# Reshaping a nanobody against an extradiol dioxygenase

The target, a Bacillota protein containing an extradiol ring-cleavage dioxygenase class III subunit B domain: MKMPSLFLAHGAPLLAIERNQYTEALKQLGEELPRPRAILIFSAHWESRVQAVGTTKLNATIHDFGGFPRELYEIQYPAKGDPALAAEALRIFAENNIPATAEPVRGLDHGAWVVLRMMYPEADIPVVSLSVNPQLSAEEQYAIGKALQAFREDGVLIIGSGGTVHNFAYMSMRSDTEEGDEWAVAFEEWLRDRIEAWDLESLFRYDTLAPYARQAVPLHGSEHFVPLLYAMGAADEDRTAAREHISFRYGSLSHVIWKFGAK

The starting nanobody, numbered sequentially like the target: QVQLVESGGGLVRPGGSLRLSCAASGSTSGIFLRGWYRQAPGKQRELVARISSVGIIDYADSVKGRFTISRDNAKNAVYLQMNSLKPEDTAVYYCNAMAGPRGIYFYWGQGTQVTVSS

A model of the two together, with the target as the first chain:
Amino acid sequence: MKMPSLFLAHGAPLLAIERNQYTEALKQLGEELPRPRAILIFSAHWESRVQAVGTTKLNATIHDFGGFPRELYEIQYPAKGDPALAAEALRIFAENNIPATAEPVRGLDHGAWVVLRMMYPEADIPVVSLSVNPQLSAEEQYAIGKALQAFREDGVLIIGSGGTVHNFAYMSMRSDTEEGDEWAVAFEEWLRDRIEAWDLESLFRYDTLAPYARQAVPLHGSEHFVPLLYAMGAADEDRTAAREHISFRYGSLSHVIWKFGAK
Amino acid sequence: QVQLVESGGGLVRPGGSLRLSCAASGSTSGIFLRGWYRQAPGKQRELVARISSVGIIDYADSVKGRFTISRDNAKNAVYLQMNSLKPEDTAVYYCNAMAGPRGIYFYWGQGTQVTVSS
Repeated sequence: MKMPSLFLAHGAPLLAIERNQYTEALKQLGEELPRPRAILIFSAHWESRVQAVGTTKLNATIHDFGGFPRELYEIQYPAKGDPALAAEALRIFAENNIPATAEPVRGLDHGAWVVLRMMYPEADIPVVSLSVNPQLSAEEQYAIGKALQAFREDGVLIIGSGGTVHNFAYMSMRSDTEEGDEWAVAFEEWLRDRIEAWDLESLFRYDTLAPYARQAVPLHGSEHFVPLLYAMGAADEDRTAAREHISFRYGSLSHVIWKFGAK
Repeated sequence: QVQLVESGGGLVRPGGSLRLSCAASGSTSGIFLRGWYRQAPGKQRELVARISSVGIIDYADSVKGRFTISRDNAKNAVYLQMNSLKPEDTAVYYCNAMAGPRGIYFYWGQGTQVTVSS
């Protein structure tokens, strides 16, 4: 059973206790996809200079945020790991000359469990988390995802978790609508056109080519954007894309679902 | 460790003015003072006024035109000028700050009481 790869915006931590059109879209996506055998998820909130792969059998829930309502700290997402899948991922990275290391203790940060909790609330699908290195070139990021694409043939769902417009300096409380500010919409539409065309040359240079690129993806803040490239790389042999959802929060924070390599 | 300290609260008659101040102390590298929230007894904490690092200002509808937020980057302080105060402005006012740009770590002050009563 061949699975798609996904890019999912995980939003602000408050998303975990909100109910809106985006949380409904994530729930619907989990219900509509063929049930995966396991999940590989890159989280923007796990940065490492060497590609790390979670090898734990039991994922602790990490509350890697502060100053939020108590309810958020009470959330648990006790999905098991998959040490055999993690070991195979490490072997494949080595075969592709991608330096990688096992992480035997770290569980799931909110970048992983927020979206997974919406899609698979029972936490009954094994999850292996992976780190992000924003220092790598766009080409290297894409190659990391490409190395994993064969797992999709074996019932594995590959997820890049981040955000394409992710700059809290432009957050506004002017409206409770889920519409985006014009600049944020312009950046997302530029991305859509290039993603749907699989225009890697432009996408790898988004920071100089896209309108409002530095506003959407601030300098030294690309860790949330990079998981898009992992998800696309994992579908390199397909090169098909569907934007399953787009909405905004606080005028600027984009909530997007991209599905790659699907029917 | 960051501490946020509010000051300037007190008792004032309707129509009066107060100026709240908030300063951050301790390990303040990467800390951005965002603004002010308030909480009246039995109610949820609500936004009063906020200023972003790029100068975007949001006010609650109930205070727009009466309250002015400002920021002094050199002193690492944020201020709330409250004019034309009304009894419904009575609340504990809290300063709020964000650590880093990713919107996942916030700090709250201990609060300062504002009471508007005749």

The site was mostly loops. The binder's CDR3 ran along target Asp64 to Phe68 and reached Glu47 and Glu223, while CDR2 met target Ala169 to Met173. Every structure and effect below was computed, not measured. Each step altered the parent sequence, meaning the best nanobody up to that point.

## CDR3 and the target's Gly66 loop

Step 1 changed Pro101 to Asp, Ile104 to Val and Phe106 to Leu. Pro101 had grazed target Phe168, Ile104 had touched target Pro13, His45 and Phe65, and Phe106 had rested against target Phe68. The latter two also shared backbone hydrogen bonds with target Gly66. Following these replacements, predicted binding was far weaker. No reliable complex emerged, and the blame could not be divided.

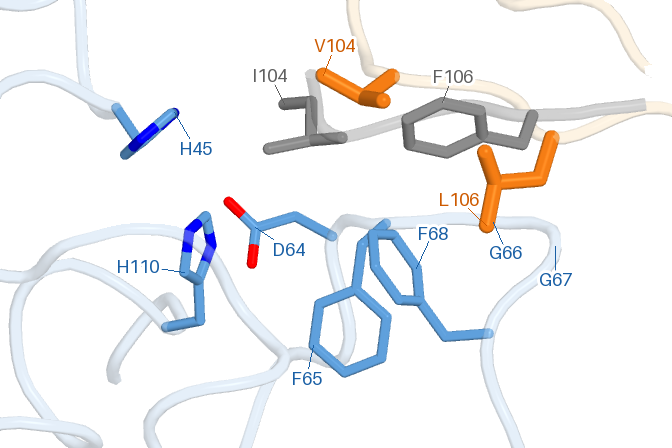
Ile104 to Val and Phe106 to Leu, overlaid on the parent's pose near target Asp64 to Phe68, with old side chains gray, new ones orange and target residues blue. In every panel, a dashed line is a polar contact in that particular model; the description keeps to bonds found in a majority of the models.

Step 2 tried Phe106 to Leu alone, removing the ring beside target Phe68. The modelled binder was much looser, with no trustworthy pose. This parent perhaps depended on the ring's broad surface.

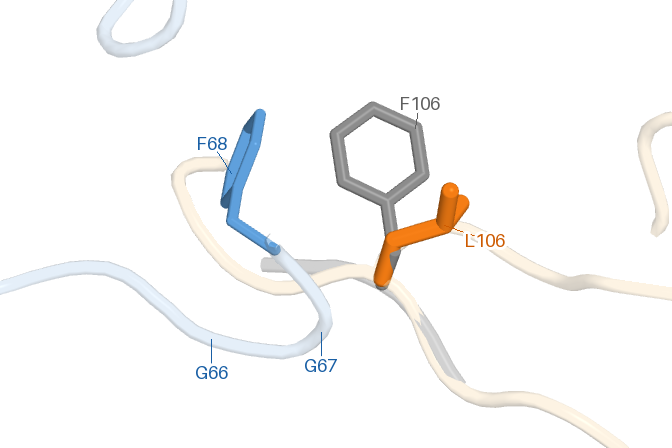
Phe106 to Leu, overlaid on the parent's pose beside target Gly66, Gly67 and Phe68.

Step 3 changed Pro101, which only brushed target Phe168, to Arg. The prediction was a large setback, and the binder could not be placed with confidence. A long, charged side chain may have suited this spot poorly.

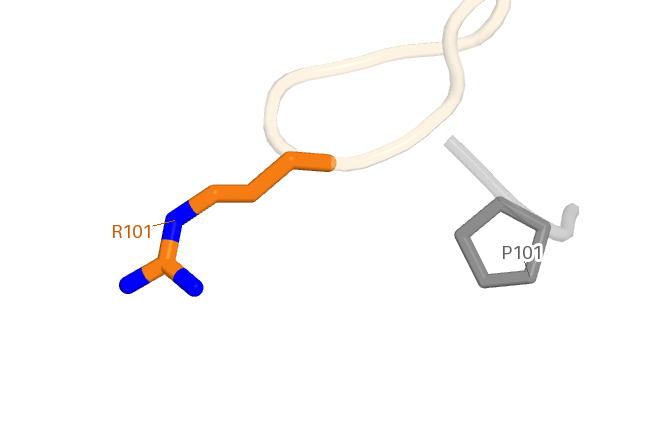
Pro101 to Arg, overlaid on the parent's pose, with no target residue near enough to draw.

Step 4 changed Arg102 to Tyr and Ile104 to Lys. Arg102 had formed salt bridges with target Glu47 and Glu223, and Ile104 had sat by target Pro13, His45 and Phe65. Afterwards, the target was predicted to be held far less well, in no dependable arrangement. Losing the bridges or putting charge among hydrophobic residues could each have explained it.

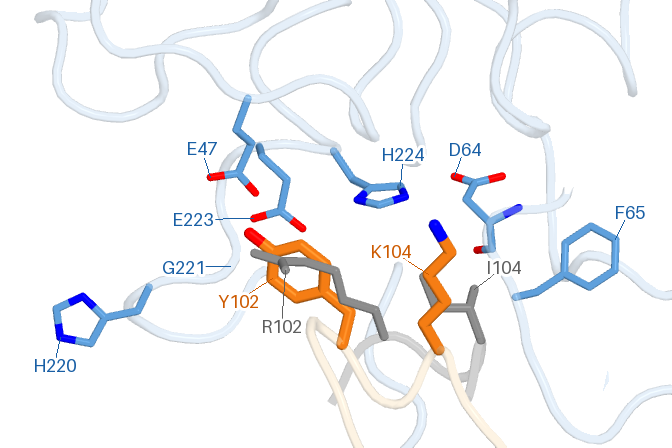
Arg102 to Tyr and Ile104 to Lys, overlaid on the parent's pose near target Glu47, Phe65 and Glu223.

Step 5 changed that same Ile104 to Val, and Tyr105 to Phe. Tyr105 had lain along target Asp64 to Gly66, hydrogen bonding to the Asp64 backbone. The computed binder was looser. Val104 traded target His45 for His110, and Phe105 kept its neighbors but lacked the hydrogen bond. Either difference might have mattered, and the starting sequence remained the parent.

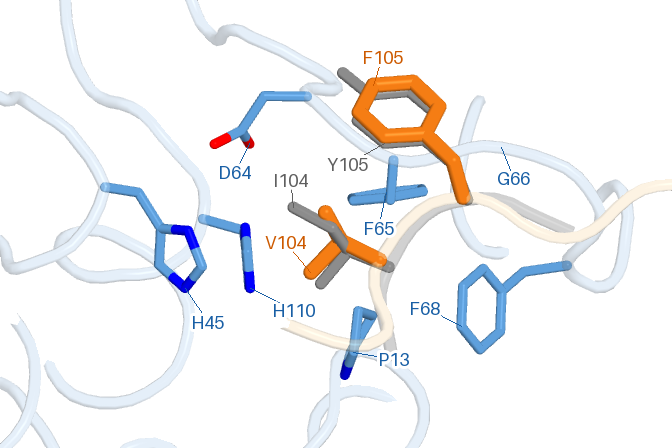
Ile104 to Val and Tyr105 to Phe near target Pro13, His45, Phe65 and His110.

## CDR1, CDR2 and the Gly66 loop

Step 6 changed Phe32, which had no stable target contact, to Gln, and again changed Tyr105, partner of target Asp64, to Phe. The pair was a predicted improvement and entered the parent sequence. Gln32 touched target Phe168 and hydrogen bonded to the Ala169 backbone, while Phe105 kept only target Phe65 and Gly66. Binder Phe106 gained target Gly67, and Ile104 lost target His45. The amide's new bond was a plausible cause, though Gln32 was never tested alone.

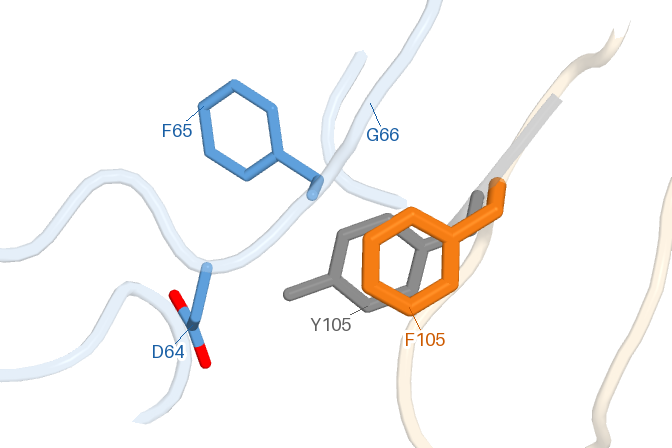
Tyr105 to Phe beside target Asp64, Phe65 and Gly66.

Step 7 changed Asp58 to Tyr and Phe106 to Thr. Asp58 had touched target Ser172 and hydrogen bonded to the Met173 backbone, while Phe106 had covered target Gly67 and Phe68. With both replaced, expected binding fell sharply, and no convincing complex formed. Tyr may have been too bulky for the first role, or Thr too small for the second.

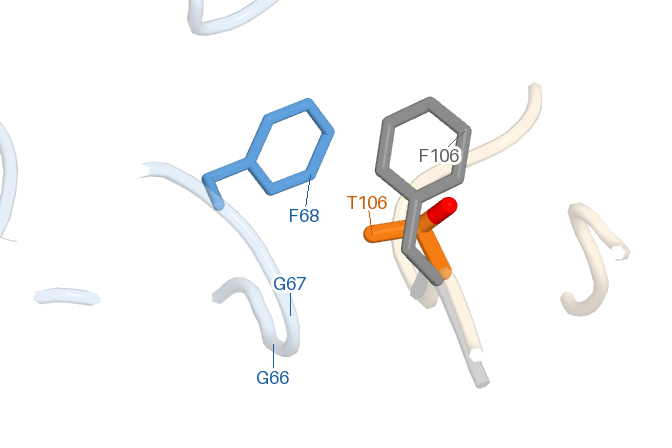
Phe106 to Thr beside target Gly66, Gly67 and Phe68.

## CDR3 between the His220 and Gly66 loops

Step 8 changed Pro101, then in faint contact with target His166 and Phe168, to Leu. The modelled binder was tighter and became the parent sequence. Leu101 settled against target Pro218 and His220. Since Arg had also removed the proline, the gain probably came from nonpolar contact with those rings rather than backbone freedom alone.

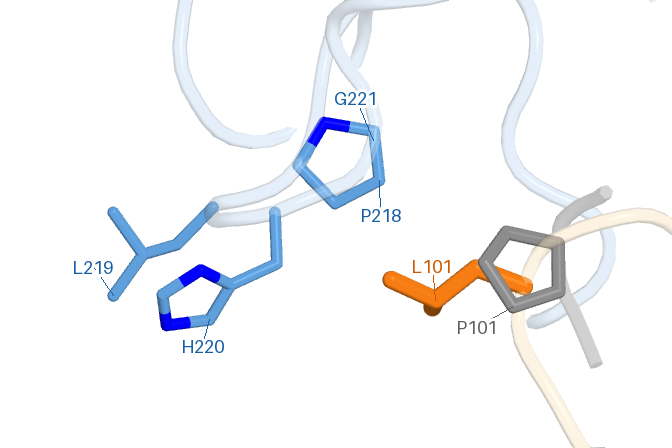
Pro101 to Leu beside target Pro218 to Gly221.

Step 9 changed Ile104 to Leu, Phe105 to Tyr and Phe106 to Leu. The first two had touched target Phe65, and the third target Gly67 and Phe68. The predicted effect was neutral, so the parent stayed. Leu104 added target Pro13, His45 and His110, the other two positions kept their contacts, and binder Arg102 lost a hydrogen bond to the target's His220 backbone. Leu106, so costly in step 2, was tolerated here, perhaps because other contacts now steadied the loop.

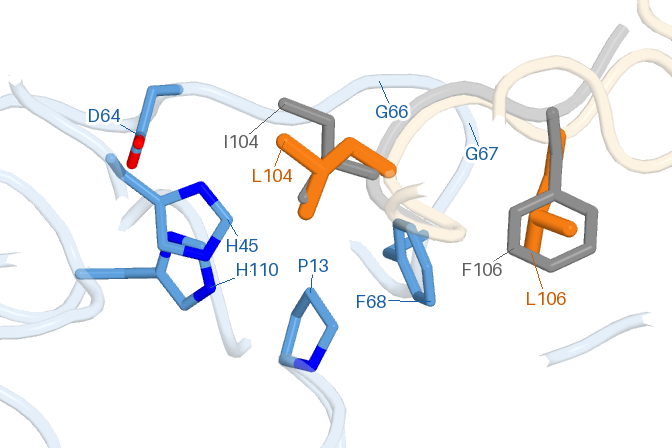
Ile104 to Leu and Phe106 to Leu near target Pro13, His45, Phe68 and His110.

## Around target Met171, Phe65 and Phe68

Step 10 changed Leu33, which skimmed target Phe168 and Met171, to Ile. Following this, the target was predicted to be bound far more weakly. Ile33 made the same faint contacts, but CDR3 shifted: Leu101 left target His220, Ile104 swapped target Phe65 for Ala12, and Arg102 rearranged around target His45 and Glu47. Branching close to the backbone may have disturbed the loop's support.

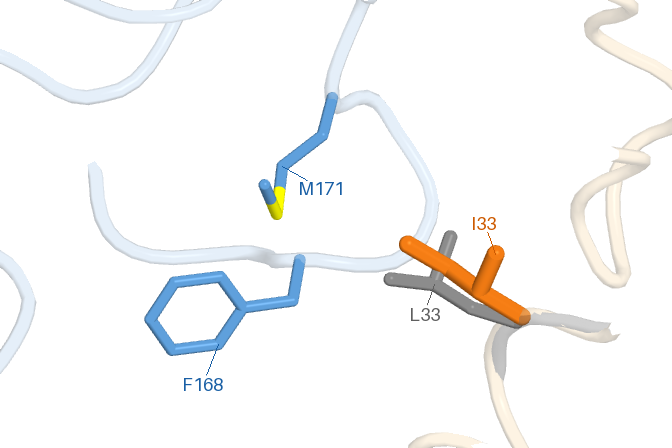
Leu33 to Ile near target Phe168 and Met171.

Step 11 changed Phe105, lying against target Phe65 and Gly66, to Tyr. The computed binder was on par with the parent, which was retained. Tyr105 touched only target Phe65, so the hydroxyl apparently mattered little here. That pointed indirectly to Gln32 as the useful part of step 6.

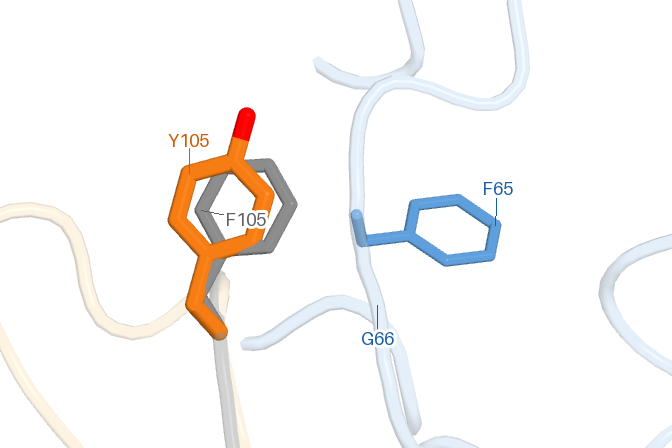
Phe105 to Tyr beside target Phe65 and Gly66.

Step 12 changed Phe106, neighbor of target Gly67 and Phe68, to Asn. This was a large predicted setback. Asn106 kept Gly67 and the backbone bond to target Gly66 but lost Phe68, which binder Ile104 now touched. Leu101 lost target His220, and Arg102 lost target His45 and its Glu47 salt bridge. A small polar side chain seemingly could not hold CDR3 in place.

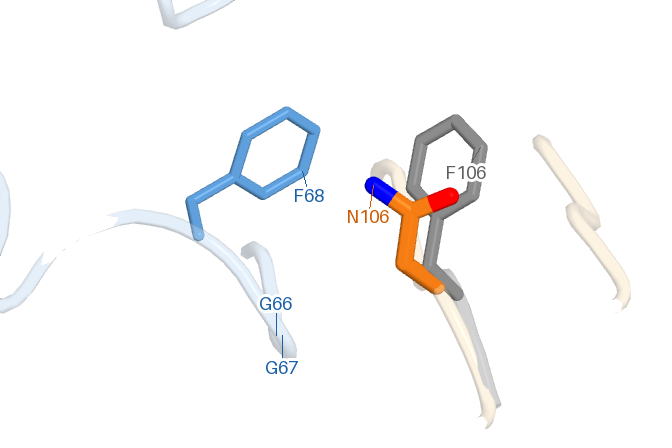
Phe106 to Asn beside target Gly66, Gly67 and Phe68.

Step 13 changed Leu33 to Phe, Ile104 to Leu and Phe105 to Tyr. Leu33 had lightly met target Phe168 and Met171, and the other two had touched target Phe65. With these replacements, predicted binding was about the same, and none was kept. Phe33 leaned on target Met171, binder Gln32 touched target Phe168, and Leu104 again reached target Pro13, His45 and His110. As in step 9, Arg102 lost its bond to target His220, possibly offsetting the gains.

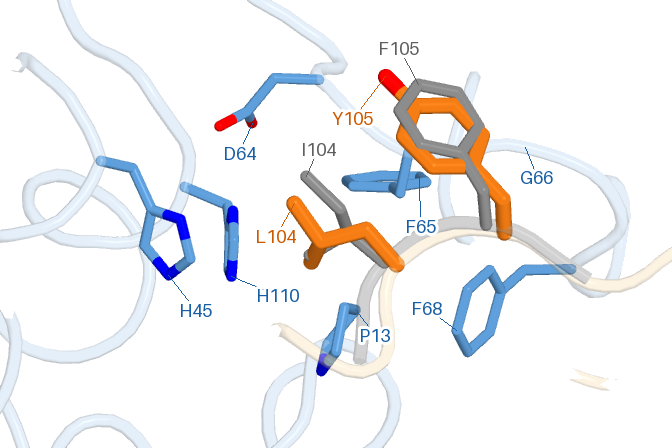
Ile104 to Leu and Phe105 to Tyr near target Pro13, His45, Phe65 and His110.

Step 14 changed Leu33 to Phe, Phe105 to Tyr and Phe106 to Leu. The old residues had, respectively, grazed target Phe168 and Met171, touched Phe65 and Gly66, and covered Gly67 and Phe68. The modelled binder was tighter, and all three were kept. Phe33 engaged target Met171, Tyr105 touched Phe65, and Leu106 preserved its predecessor's contacts. Binder Gln32 met target Phe168, Trp108 gained contact with target Gly67, and Arg102 retained its His220 bond. Added contact without that loss may have explained the gain, but no single replacement could be credited.

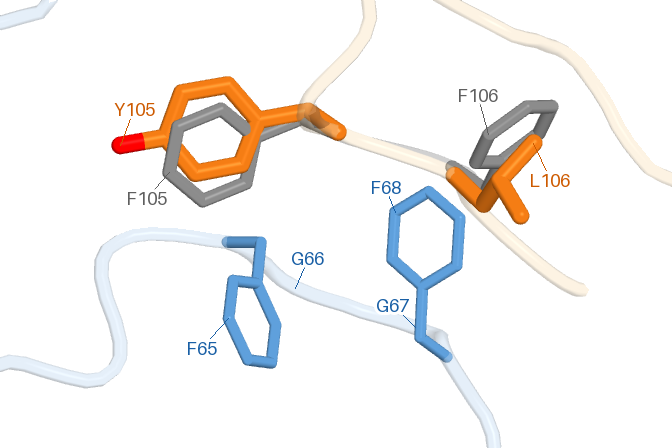
Phe105 to Tyr and Phe106 to Leu along target Phe65 to Phe68.

## The whole interface

The best design carried Gln32, Phe33, Leu101 and Leu106, with Tyr105 restored. Its modelled interface was confident, and its predicted binding far exceeded that of the start.

Final sequence: QVQLVESGGGLVRPGGSLRLSCAASGSTSGIQFRGWYRQAPGKQRELVARISSVGIIDYADSVKGRFTISRDNAKNAVYLQMNSLKPEDTAVYYCNAMAGLRGIYLYWGQGTQVTVSS

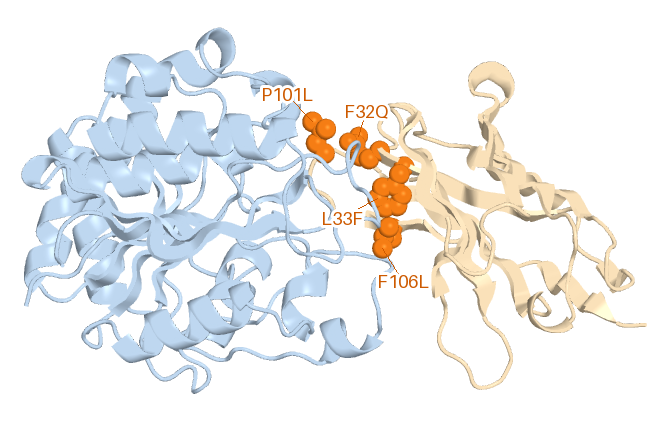
The final complex, with the target pale blue, the binder pale orange and side chains differing from the start as orange spheres.

The predictions favored a CDR3 whose backbone bonded to target Gly66 at binder positions 104 and 106. They favored Leu101 against target Pro218 and His220, Ile104 and an aromatic 105 against target Phe65, and a sizable hydrophobe at 106 against target Phe68. Leu served there only alongside other replacements. Outside CDR3, the preferred combination put Gln32 by target Phe168 and Phe33 by target Met171, while Val54 and Ile56 covered target Tyr170.

Binder Arg102, bridging target Glu47 and Glu223, and Asp58, bonding to target Ser172 and Met173, looked worth keeping, although neither was replaced alone. The predictions argued against Arg at 101, Ile at 33 and small polar residues at 106.